An antibody Fv against a Streptomyces acyl carrier protein

The difficulty with this site is that it is acidic and highly polar. Carboxylates and amides are comfortable in water, so a binder must repay their desolvation with well-placed hydrogen bonds and salt bridges, while finding what nonpolar surface it can along their carbon stems. The target is an acyl carrier protein from an unclassified Streptomyces, possibly one domain of it. The structures, and every gain, loss or tie described here, are computed rather than measured.

Target: MNSENALEAITQVIRQLSEEQDQPIDHDTRLNEDLGLDSLSQIEVITSVEKLLSLTVPDDQVAKIRTVGDIVTVVLALSR

Starting Fv: VH: EVQLQESGPSLVKPSQTLSLTCSVTGDSVTKTGVSWIRKFPGNKLEYMGYINRNGKPSYHPSLKSRISITRDTSKNQHYLQLSSVTTEDTATYYCANFRRGYWGEGTLVTVSA VL: DIVLTQSPATLSVTPGDSVSLSCRASQSVLKQLHWYQQKSHESPRLLIKYASTLESGIPSRFSGSGSGTDFTLSINSVETEDFGMYFCQQSMKFPRTFGGGTKLEIK

Modelled complex:
Amino acid sequence: MNSENALEAITQVIRQLSEEQDQPIDHDTRLNEDLGLDSLSQIEVITSVEKLLSLTVPDDQVAKIRTVGDIVTVVLALSR
Amino acid sequence: EVQLQESGPSLVKPSQTLSLTCSVTGDSVTKTGVSWIRKFPGNKLEYMGYINRNGKPSYHPSLKSRISITRDTSKNQHYLQLSSVTTEDTATYYCANFRRGYWGEGTLVTVSA
Amino acid sequence: DIVLTQSPATLSVTPGDSVSLSCRASQSVLKQLHWYQQKSHESPRLLIKYASTLESGIPSRFSGSGSGTDFTLSINSVETEDFGMYFCQQSMKFPRTFGGGTKLEIK
Repeated sequence: MNSENALEAITQVIRQLSEEQDQPIDHDTRLNEDLGLDSLSQIEVITSVEKLLSLTVPDDQVAKIRTVGDIVTVVLALSR
Repeated sequence: EVQLQESGPSLVKPSQTLSLTCSVTGDSVTKTGVSWIRKFPGNKLEYMGYINRNGKPSYHPSLKSRISITRDTSKNQHYLQLSSVTTEDTATYYCANFRRGYWGEGTLVTVSA
Repeated sequence: DIVLTQSPATLSVTPGDSVSLSCRASQSVLKQLHWYQQKSHESPRLLIKYASTLESGIPSRFSGSGSGTDFTLSINSVETEDFGMYFCQQSMKFPRTFGGGTKLEIK
């Protein structure tokens, strides 16, 4: 799995779970400030990414996620 | 039931600013965003931009220098401004929410001297 | 921007005929491809979302297929109310883009 493929997968999850999000999404996109995702919605995104990619993101890593790029980084590290 | 309704002048002179309103009923502009789309003569559709439920706009790159999308939460309305118009901006303008499947009725704006 | 190319531009048929409309994307949009119908003096109406999912209230004679770059909208036994314009739209990348449309008209 590479960075571009991870970004595409994560973006699909975000757009499906947050039906009101039609803006551009890139690595620098902030989950709360830019996408308006509250804590529950962010957990739902991460959980859906875990299910899609068959990963388990440690809770202390979840707590550090702020941007879409942060999810990409965690996913790439865990999929090695 | 959610309804979107475009309103504004039907005739605008070249070099002026086109200003349109999208009035939302049955939902709140703070819960859902809106997209602006236009249909040119000849049936070509162009996505112009989007404003999310937090009020942050995103614009088509080709329009970014001329477009402004804003809202008024107390009036439950969205606004489109397109500056420096030419006759090539003549189109039917729509506001829409693609994720919820709602479109306004559209409003024809003609740019003519 | 992702370019969507629809073919044919016009399709002339008799009610009862079955037809297929094509939409080709300039790069993969996975299944993020939607189909709209627009009749004269009306707003576009969503028919198919995510390539193959029929929108609620749309007759089952409409169906969609494809993924990646090649997509098809099929109408089994066209009815007189089906004549009008058909557009595909992608939601894979901002900005959303539309195909040039296919006009379905009576022969």

Numbering is sequential along each chain and follows no antibody scheme. At the outset, the heavy chain addresses the target's loop from S18 to P24 and the turn around D34. The light chain meets the target helix bearing E8 and Q12, and reaches target D22 with its R96. Each design is compared with the working design, the best so far.

1. The substitution is heavy-chain Y50->R, in CDR-H2. The tyrosine hydrogen-bonds to the backbone of target E20 and lies against E20, D22 and Q23. With arginine here, the complex is predicted to be less stable, and no reliable binding mode emerges. Its charge would seem to suit these acids, but a flexible chain probably cannot replace the ring's flat surface.

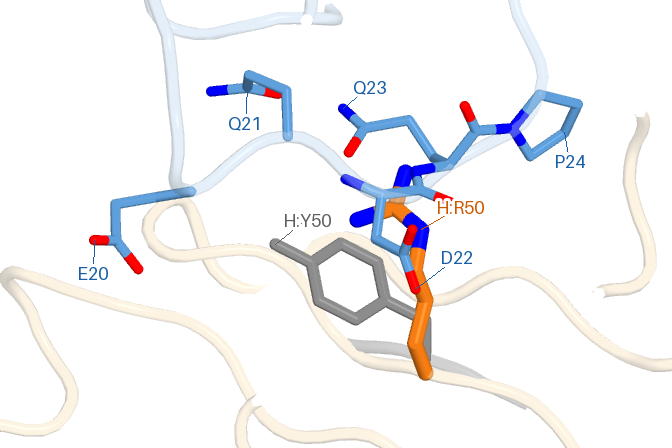
Heavy-chain Y50->R, laid onto the earlier pose beside target E20 to P24, with the old side chain gray, the new one orange and target residues blue. Only one of the repeated predictions is pictured each time, with dashes for its possible hydrogen bonds; the description keeps to bonds found in a majority of the models.

2. Heavy-chain N54->K changes a CDR-H2 residue that only grazes target N32, E33 and G36. Given this substitution, binding is expected to be essentially unaltered, and it is not kept. The lysine merely brushes N32 and E33. Elsewhere, heavy-chain R53 and R99 gain salt bridges to target E20 and E19 as other contacts fall away, apparently an even trade.

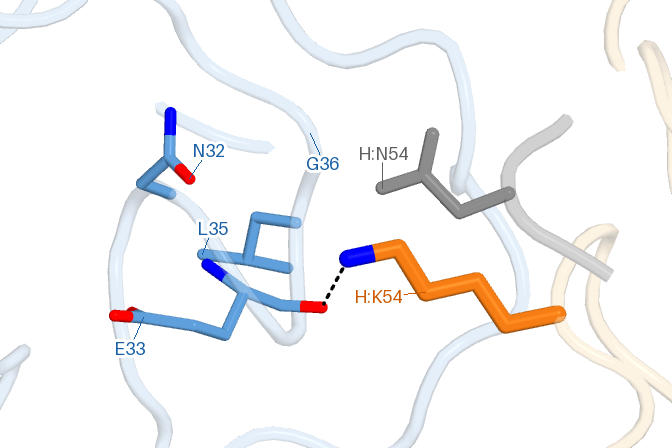
Heavy-chain N54->K beside target N32, E33, L35 and G36.

3. Heavy-chain G33->K/N54->L/R100->H alters each heavy-chain CDR. G33 and R100 skim target E20, while N54 sits at the fringe near target E33. Predicted binding deteriorates sharply, and the Fv cannot be placed with confidence. Crowding where glycine left room, or the loss of arginine's charge, could be responsible, but the substitutions cannot be separated.

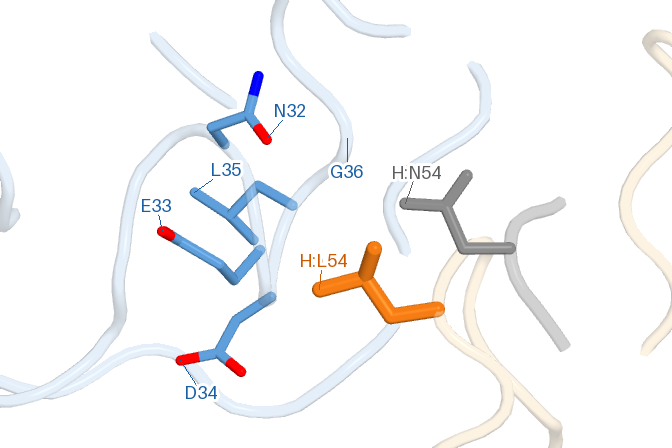
Heavy-chain N54->L, laid onto the earlier pose near target N32 to G36.

4. Heavy-chain N97->H replaces a CDR-H3 asparagine that hydrogen-bonds to target E20. The variant's modelled binding falls far short of the working design's, with no dependable pose. Histidine can also donate a hydrogen bond, so its greater bulk and different geometry are the likelier trouble.

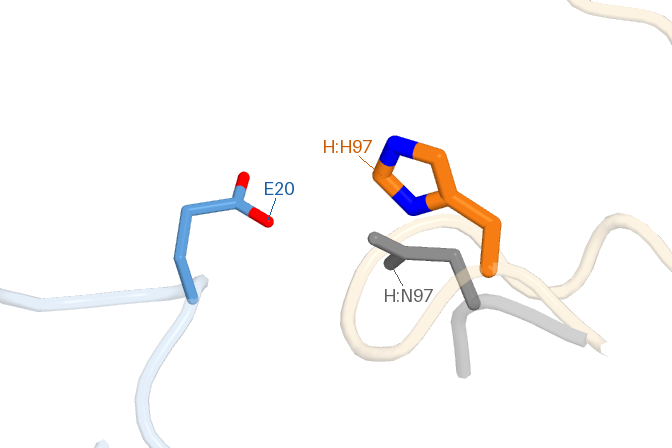
Heavy-chain N97->H, laid onto the earlier pose next to target E20.

5. Heavy-chain Y50->T puts a short hydroxyl side chain in place of the tyrosine spanning target E20, D22 and Q23. When it is introduced, the predicted complex is weaker and its geometry uncertain. Threonine presumably can neither reach the E20 backbone nor cover the loop as the ring does.

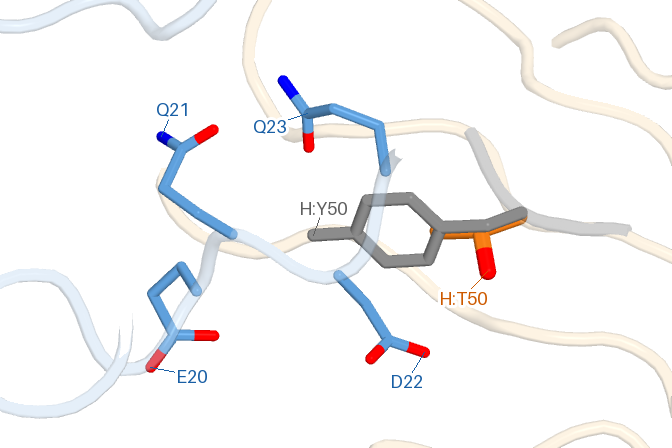
Heavy-chain Y50->T, laid onto the earlier pose by target E20 to Q23.

6. Heavy-chain Y50->V offers the same target loop a small nonpolar group, giving up the hydrogen bond to the E20 backbone. With valine, the complex is expected to be less stable, again without a settled pose. Charge, a hydroxyl and hydrophobicity have each fallen short, suggesting that tyrosine's combination of ring and reach is what matters.

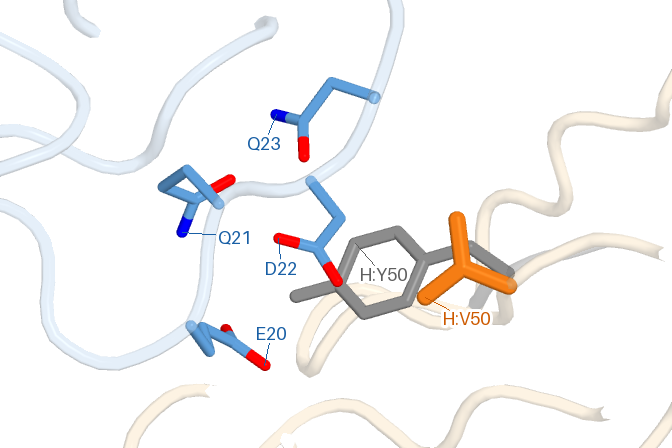
Heavy-chain Y50->V with target E20 to Q23.

7. Heavy-chain K31->S removes a CDR-H1 lysine that has only glancing contact with target E20. Given this substitution, expected binding is diminished and the docking becomes unreliable. So slight a contact does not explain the result, though long-range attraction to the acidic target may contribute.

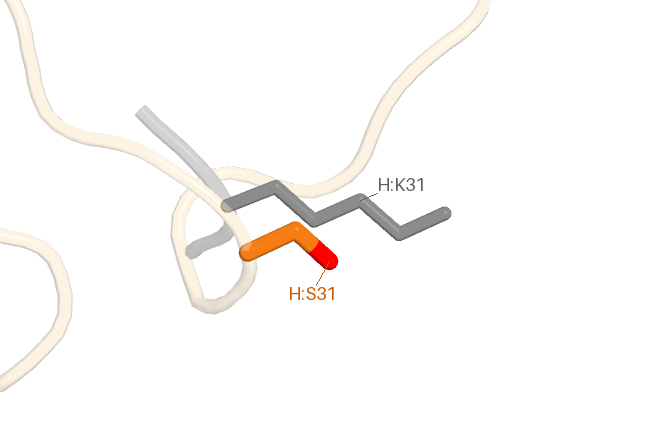
Heavy-chain K31->S, with no target residue close enough to draw.

8. Light-chain M92->L changes a CDR-L3 methionine that rests against target E8. Predicted binding improves greatly, and this becomes the working design. Leucine contacts target E8, T11 and Q12, so its branched, less flexible shape probably fits the helix face better. The interface also adjusts farther away: heavy-chain R53 forms a salt bridge with target E20, and heavy-chain N52 trades the target's D34 backbone for Q23.

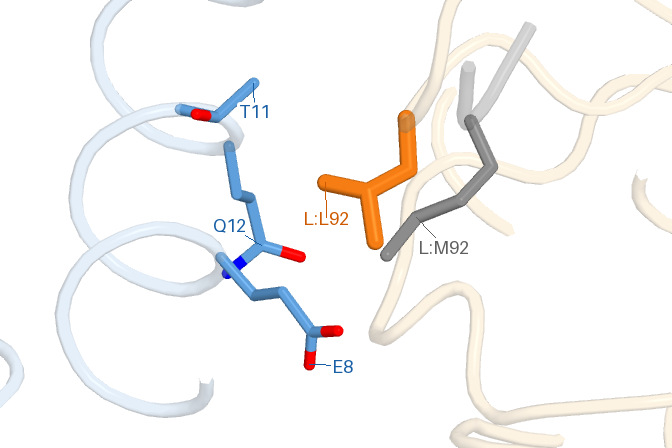
Light-chain M92->L against target E8, T11 and Q12.

9. This design combines heavy-chain N54->K with light-chain K31->T/L92->M. N54 hardly reaches target E33, the backbone of K31 in CDR-L1 hydrogen-bonds to target Q12, and L92 covers target E8, T11 and Q12. The variant is predicted to underperform the working design badly, and finds no convincing pose. Undoing the leucine is the natural suspect, but the loss of the light-chain lysine may share the blame.

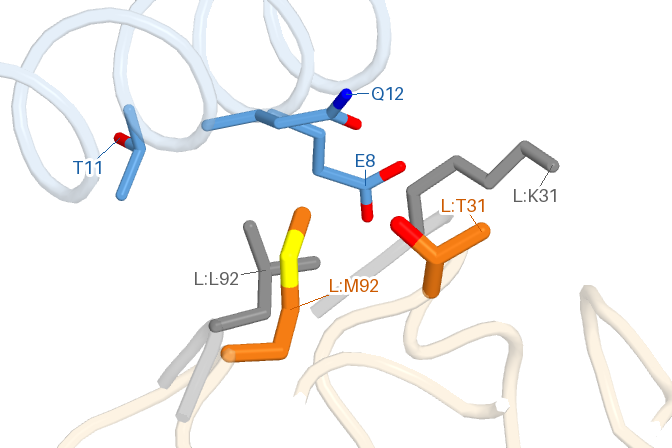
Light-chain L92->M and K31->T near target E8, T11 and Q12.

10. Heavy-chain R53->S/K56->E comes with light-chain F94->P. R53 forms a salt bridge with target E20 and hydrogen-bonds to the G36 backbone, K56 lies loosely by target D34, and F94 leans on target P24. With these introduced, the modelled complex is far weaker and poorly defined. Removing positive charge, placing an acid near D34 and losing an aromatic ring are all plausible costs, none tested alone.

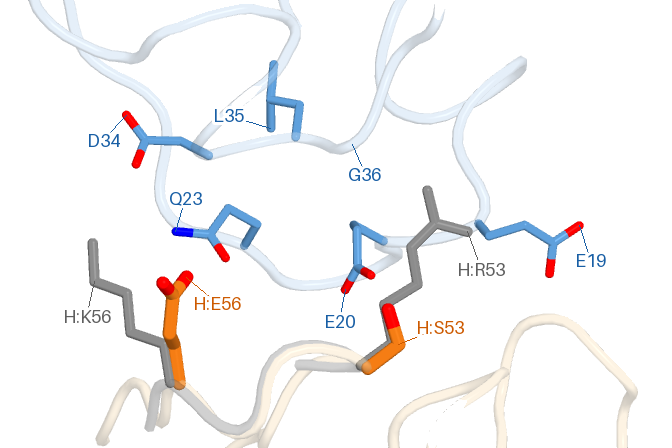
Heavy-chain R53->S and K56->E, laid onto the earlier pose near target E19, E20, D34 and G36.

11. Heavy-chain N54->K is paired with light-chain Q32->L/Y50->W. N54 is marginal to target E33; Q32, in CDR-L1, touches target Q12 and hydrogen-bonds to Q16; Y50, in CDR-L2, sits against target Q16. With all three, the complex is predicted to be more stable, and they enter the working design. K54 now hydrogen-bonds to the target's N32 backbone, L32 lies on Q12 and R15, and W50 keeps the Q16 contact. Better nonpolar packing on the helix is plausible, though this design cannot apportion credit.

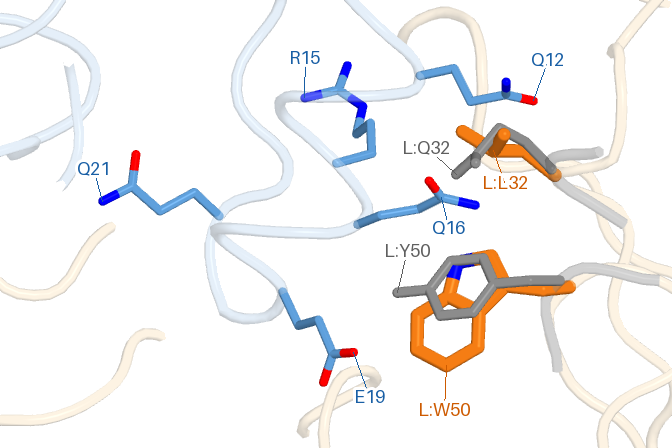
Light-chain Q32->L and Y50->W with target Q12, R15, Q16, E19 and Q21.

12. Light-chain F94->Y adds a hydroxyl to the CDR-L3 ring that rests on target P24. Given this substitution, expected binding is diminished. Tyrosine still meets P24, but light-chain R96 loses its packing against target D22, so the hydroxyl may disturb that neighboring pair.

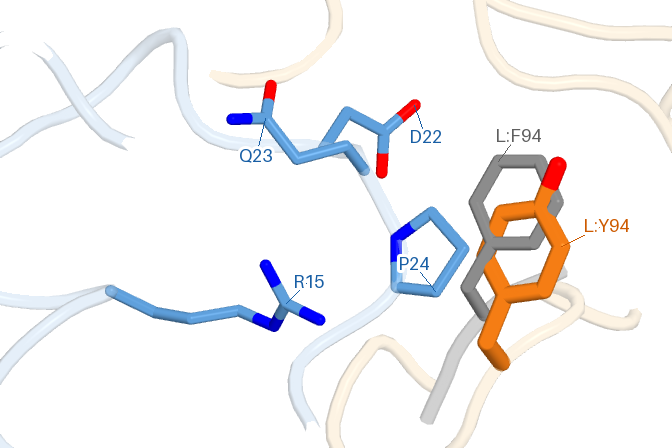
Light-chain F94->Y with target R15, D22, Q23 and P24.

13. Light-chain L30->F enlarges a CDR-L1 side chain lying on target E8 and Q12. Predicted binding improves, and the substitution joins the working design. The ring keeps those contacts and adds target A9, probably covering the helix more fully. Light-chain Q27 gains a hydrogen bond to target E8, while light-chain K31 gives up its backbone bond to Q12 and light-chain L92 shifts away from E8.

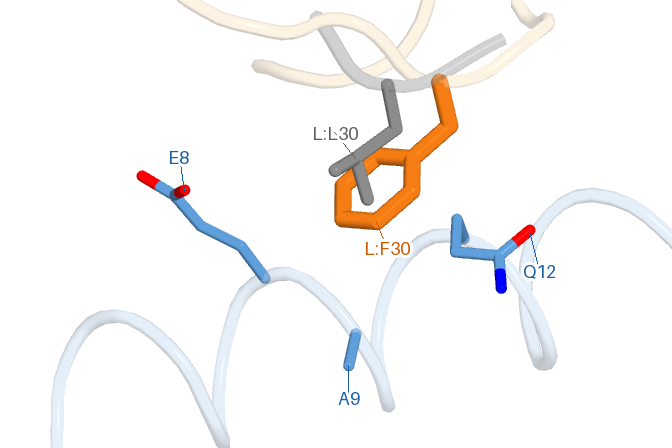
Light-chain L30->F over target E8, A9 and Q12.

14. Light-chain L92->D replaces the leucine that sits against target T11 and Q12 and whose backbone hydrogen-bonds to R15. The variant's computed binding lags far behind the working design's, and no trustworthy pose remains. Aspartate resembles leucine in outline, but likely brings a poorly solvated charge into the contact, close to target E8.

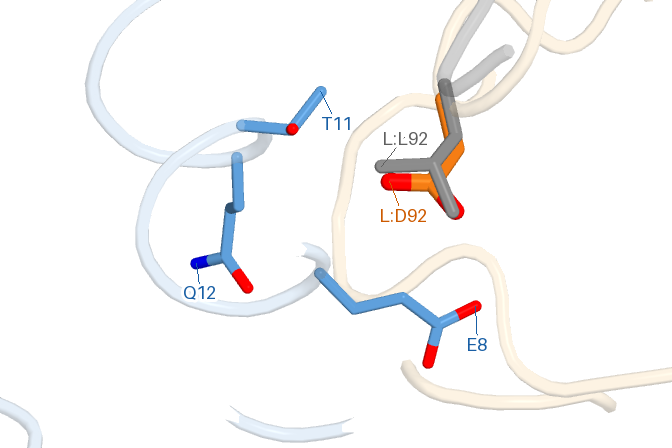
Light-chain L92->D with target E8, T11 and Q12.

15. Heavy-chain F98->W/R99->K is combined with light-chain L92->R. In CDR-H3, F98 skirts target D22, while R99 forms a salt bridge with target E19 and touches Q21; L92 holds the helix at target T11 and Q12. When these are introduced, the predicted complex is much weaker and cannot be reliably oriented. Losing the leucine could account for this, but so might the larger ring or the altered salt bridge.

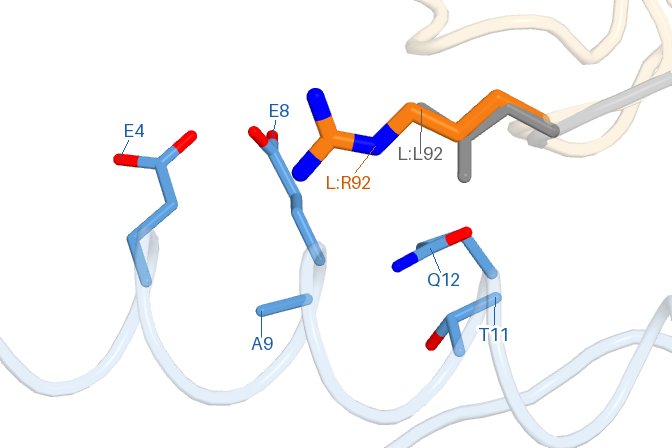
Light-chain L92->R, laid onto the earlier pose near target E4, E8, A9, T11 and Q12.

16. Heavy-chain K31->R exchanges one base for another at a position that now has no persistent target contact. With arginine, the complex is expected to be about as stable as before, and lysine stays. Arginine makes no lasting contact either. Taken with the serine result, this fits a preference for positive charge acting at a distance.

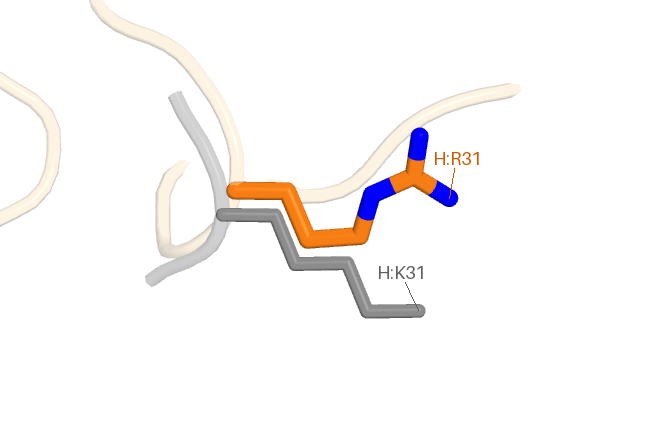
Heavy-chain K31->R, with no target residue near enough to show.

17. Light-chain L92->G deletes the side chain that contacts target T11 and Q12. Given this substitution, expected binding is greatly diminished. Glycine scarcely reaches T11, and light-chain Q27, F30 and K93 all lose contacts with target E8. The leucine therefore seems both to fill space and to brace its neighbors against the helix.

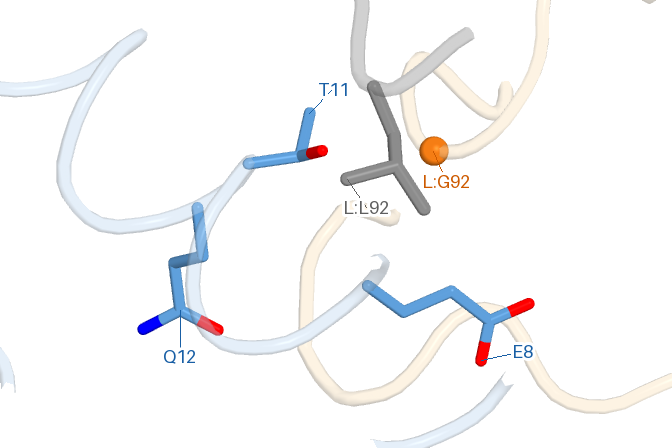
Light-chain L92->G beside target E8, T11 and Q12.

18. Light-chain L32->Q restores the original glutamine in place of the leucine lying on target Q12 and R15. Predicted binding deteriorates sharply. Glutamine still touches Q12 and hydrogen-bonds to its backbone, but the R15 contact is gone. This isolates L32 as important in the working design, and suggests that nonpolar cover here is worth more than a hydrogen bond.

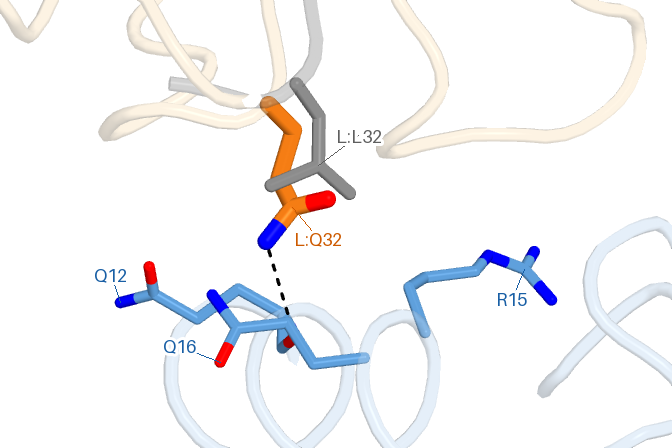
Light-chain L32->Q with target Q12, R15 and Q16.

The best design overall is design 13, carrying heavy-chain N54->K and light-chain L30->F/Q32->L/Y50->W/M92->L. It has a confidently modelled interface and is predicted to bind far better than the starting Fv.

Final Fv: VH: EVQLQESGPSLVKPSQTLSLTCSVTGDSVTKTGVSWIRKFPGNKLEYMGYINRKGKPSYHPSLKSRISITRDTSKNQHYLQLSSVTTEDTATYYCANFRRGYWGEGTLVTVSA VL: DIVLTQSPATLSVTPGDSVSLSCRASQSVFKLLHWYQQKSHESPRLLIKWASTLESGIPSRFSGSGSGTDFTLSINSVETEDFGMYFCQQSLKFPRTFGGGTKLEIK

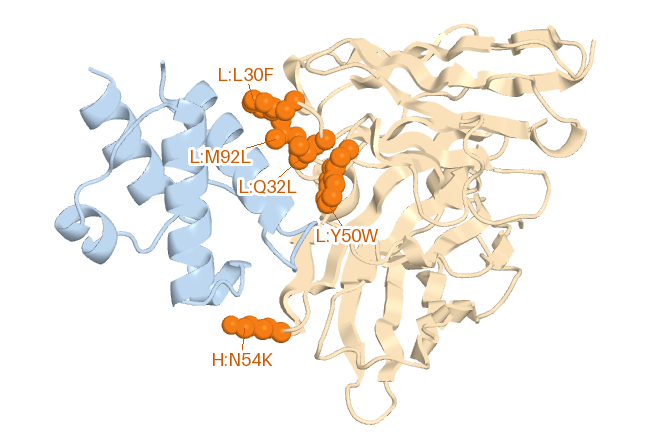
The whole final complex, with the target pale blue, the binder pale orange and side chains that differ from the start as orange spheres.

The predictions favor treating this target as two surfaces. The helix face from E8 to R15, polar though it looks, takes shaped nonpolar side chains: phenylalanine at light-chain 30 and leucine at light-chain 32 and 92. Light-chain Q27 and K93 supply polar partners for target E8 at the edge, with K93 also reaching E4.

The acidic loop and nearby turn are served by bases and hydrogen-bond donors. Heavy-chain R53, R99 and K56 pair with target E20, E19 and D34, respectively, while light-chain R96 and heavy-chain Y47 hold D22. Against this loop the predictions prefer tyrosine at heavy-chain 50, asparagine over histidine at heavy-chain 97 and phenylalanine over tyrosine at light-chain 94, with a base retained at heavy-chain 31. The individual value of heavy-chain K54 and light-chain W50 remains unproven.

The modelled results argue against aspartate or glycine at light-chain 92, glutamine at light-chain 32, and giving up the ring at heavy-chain 50. They also caution that positive charge, even against so acidic a target, is no substitute for shape.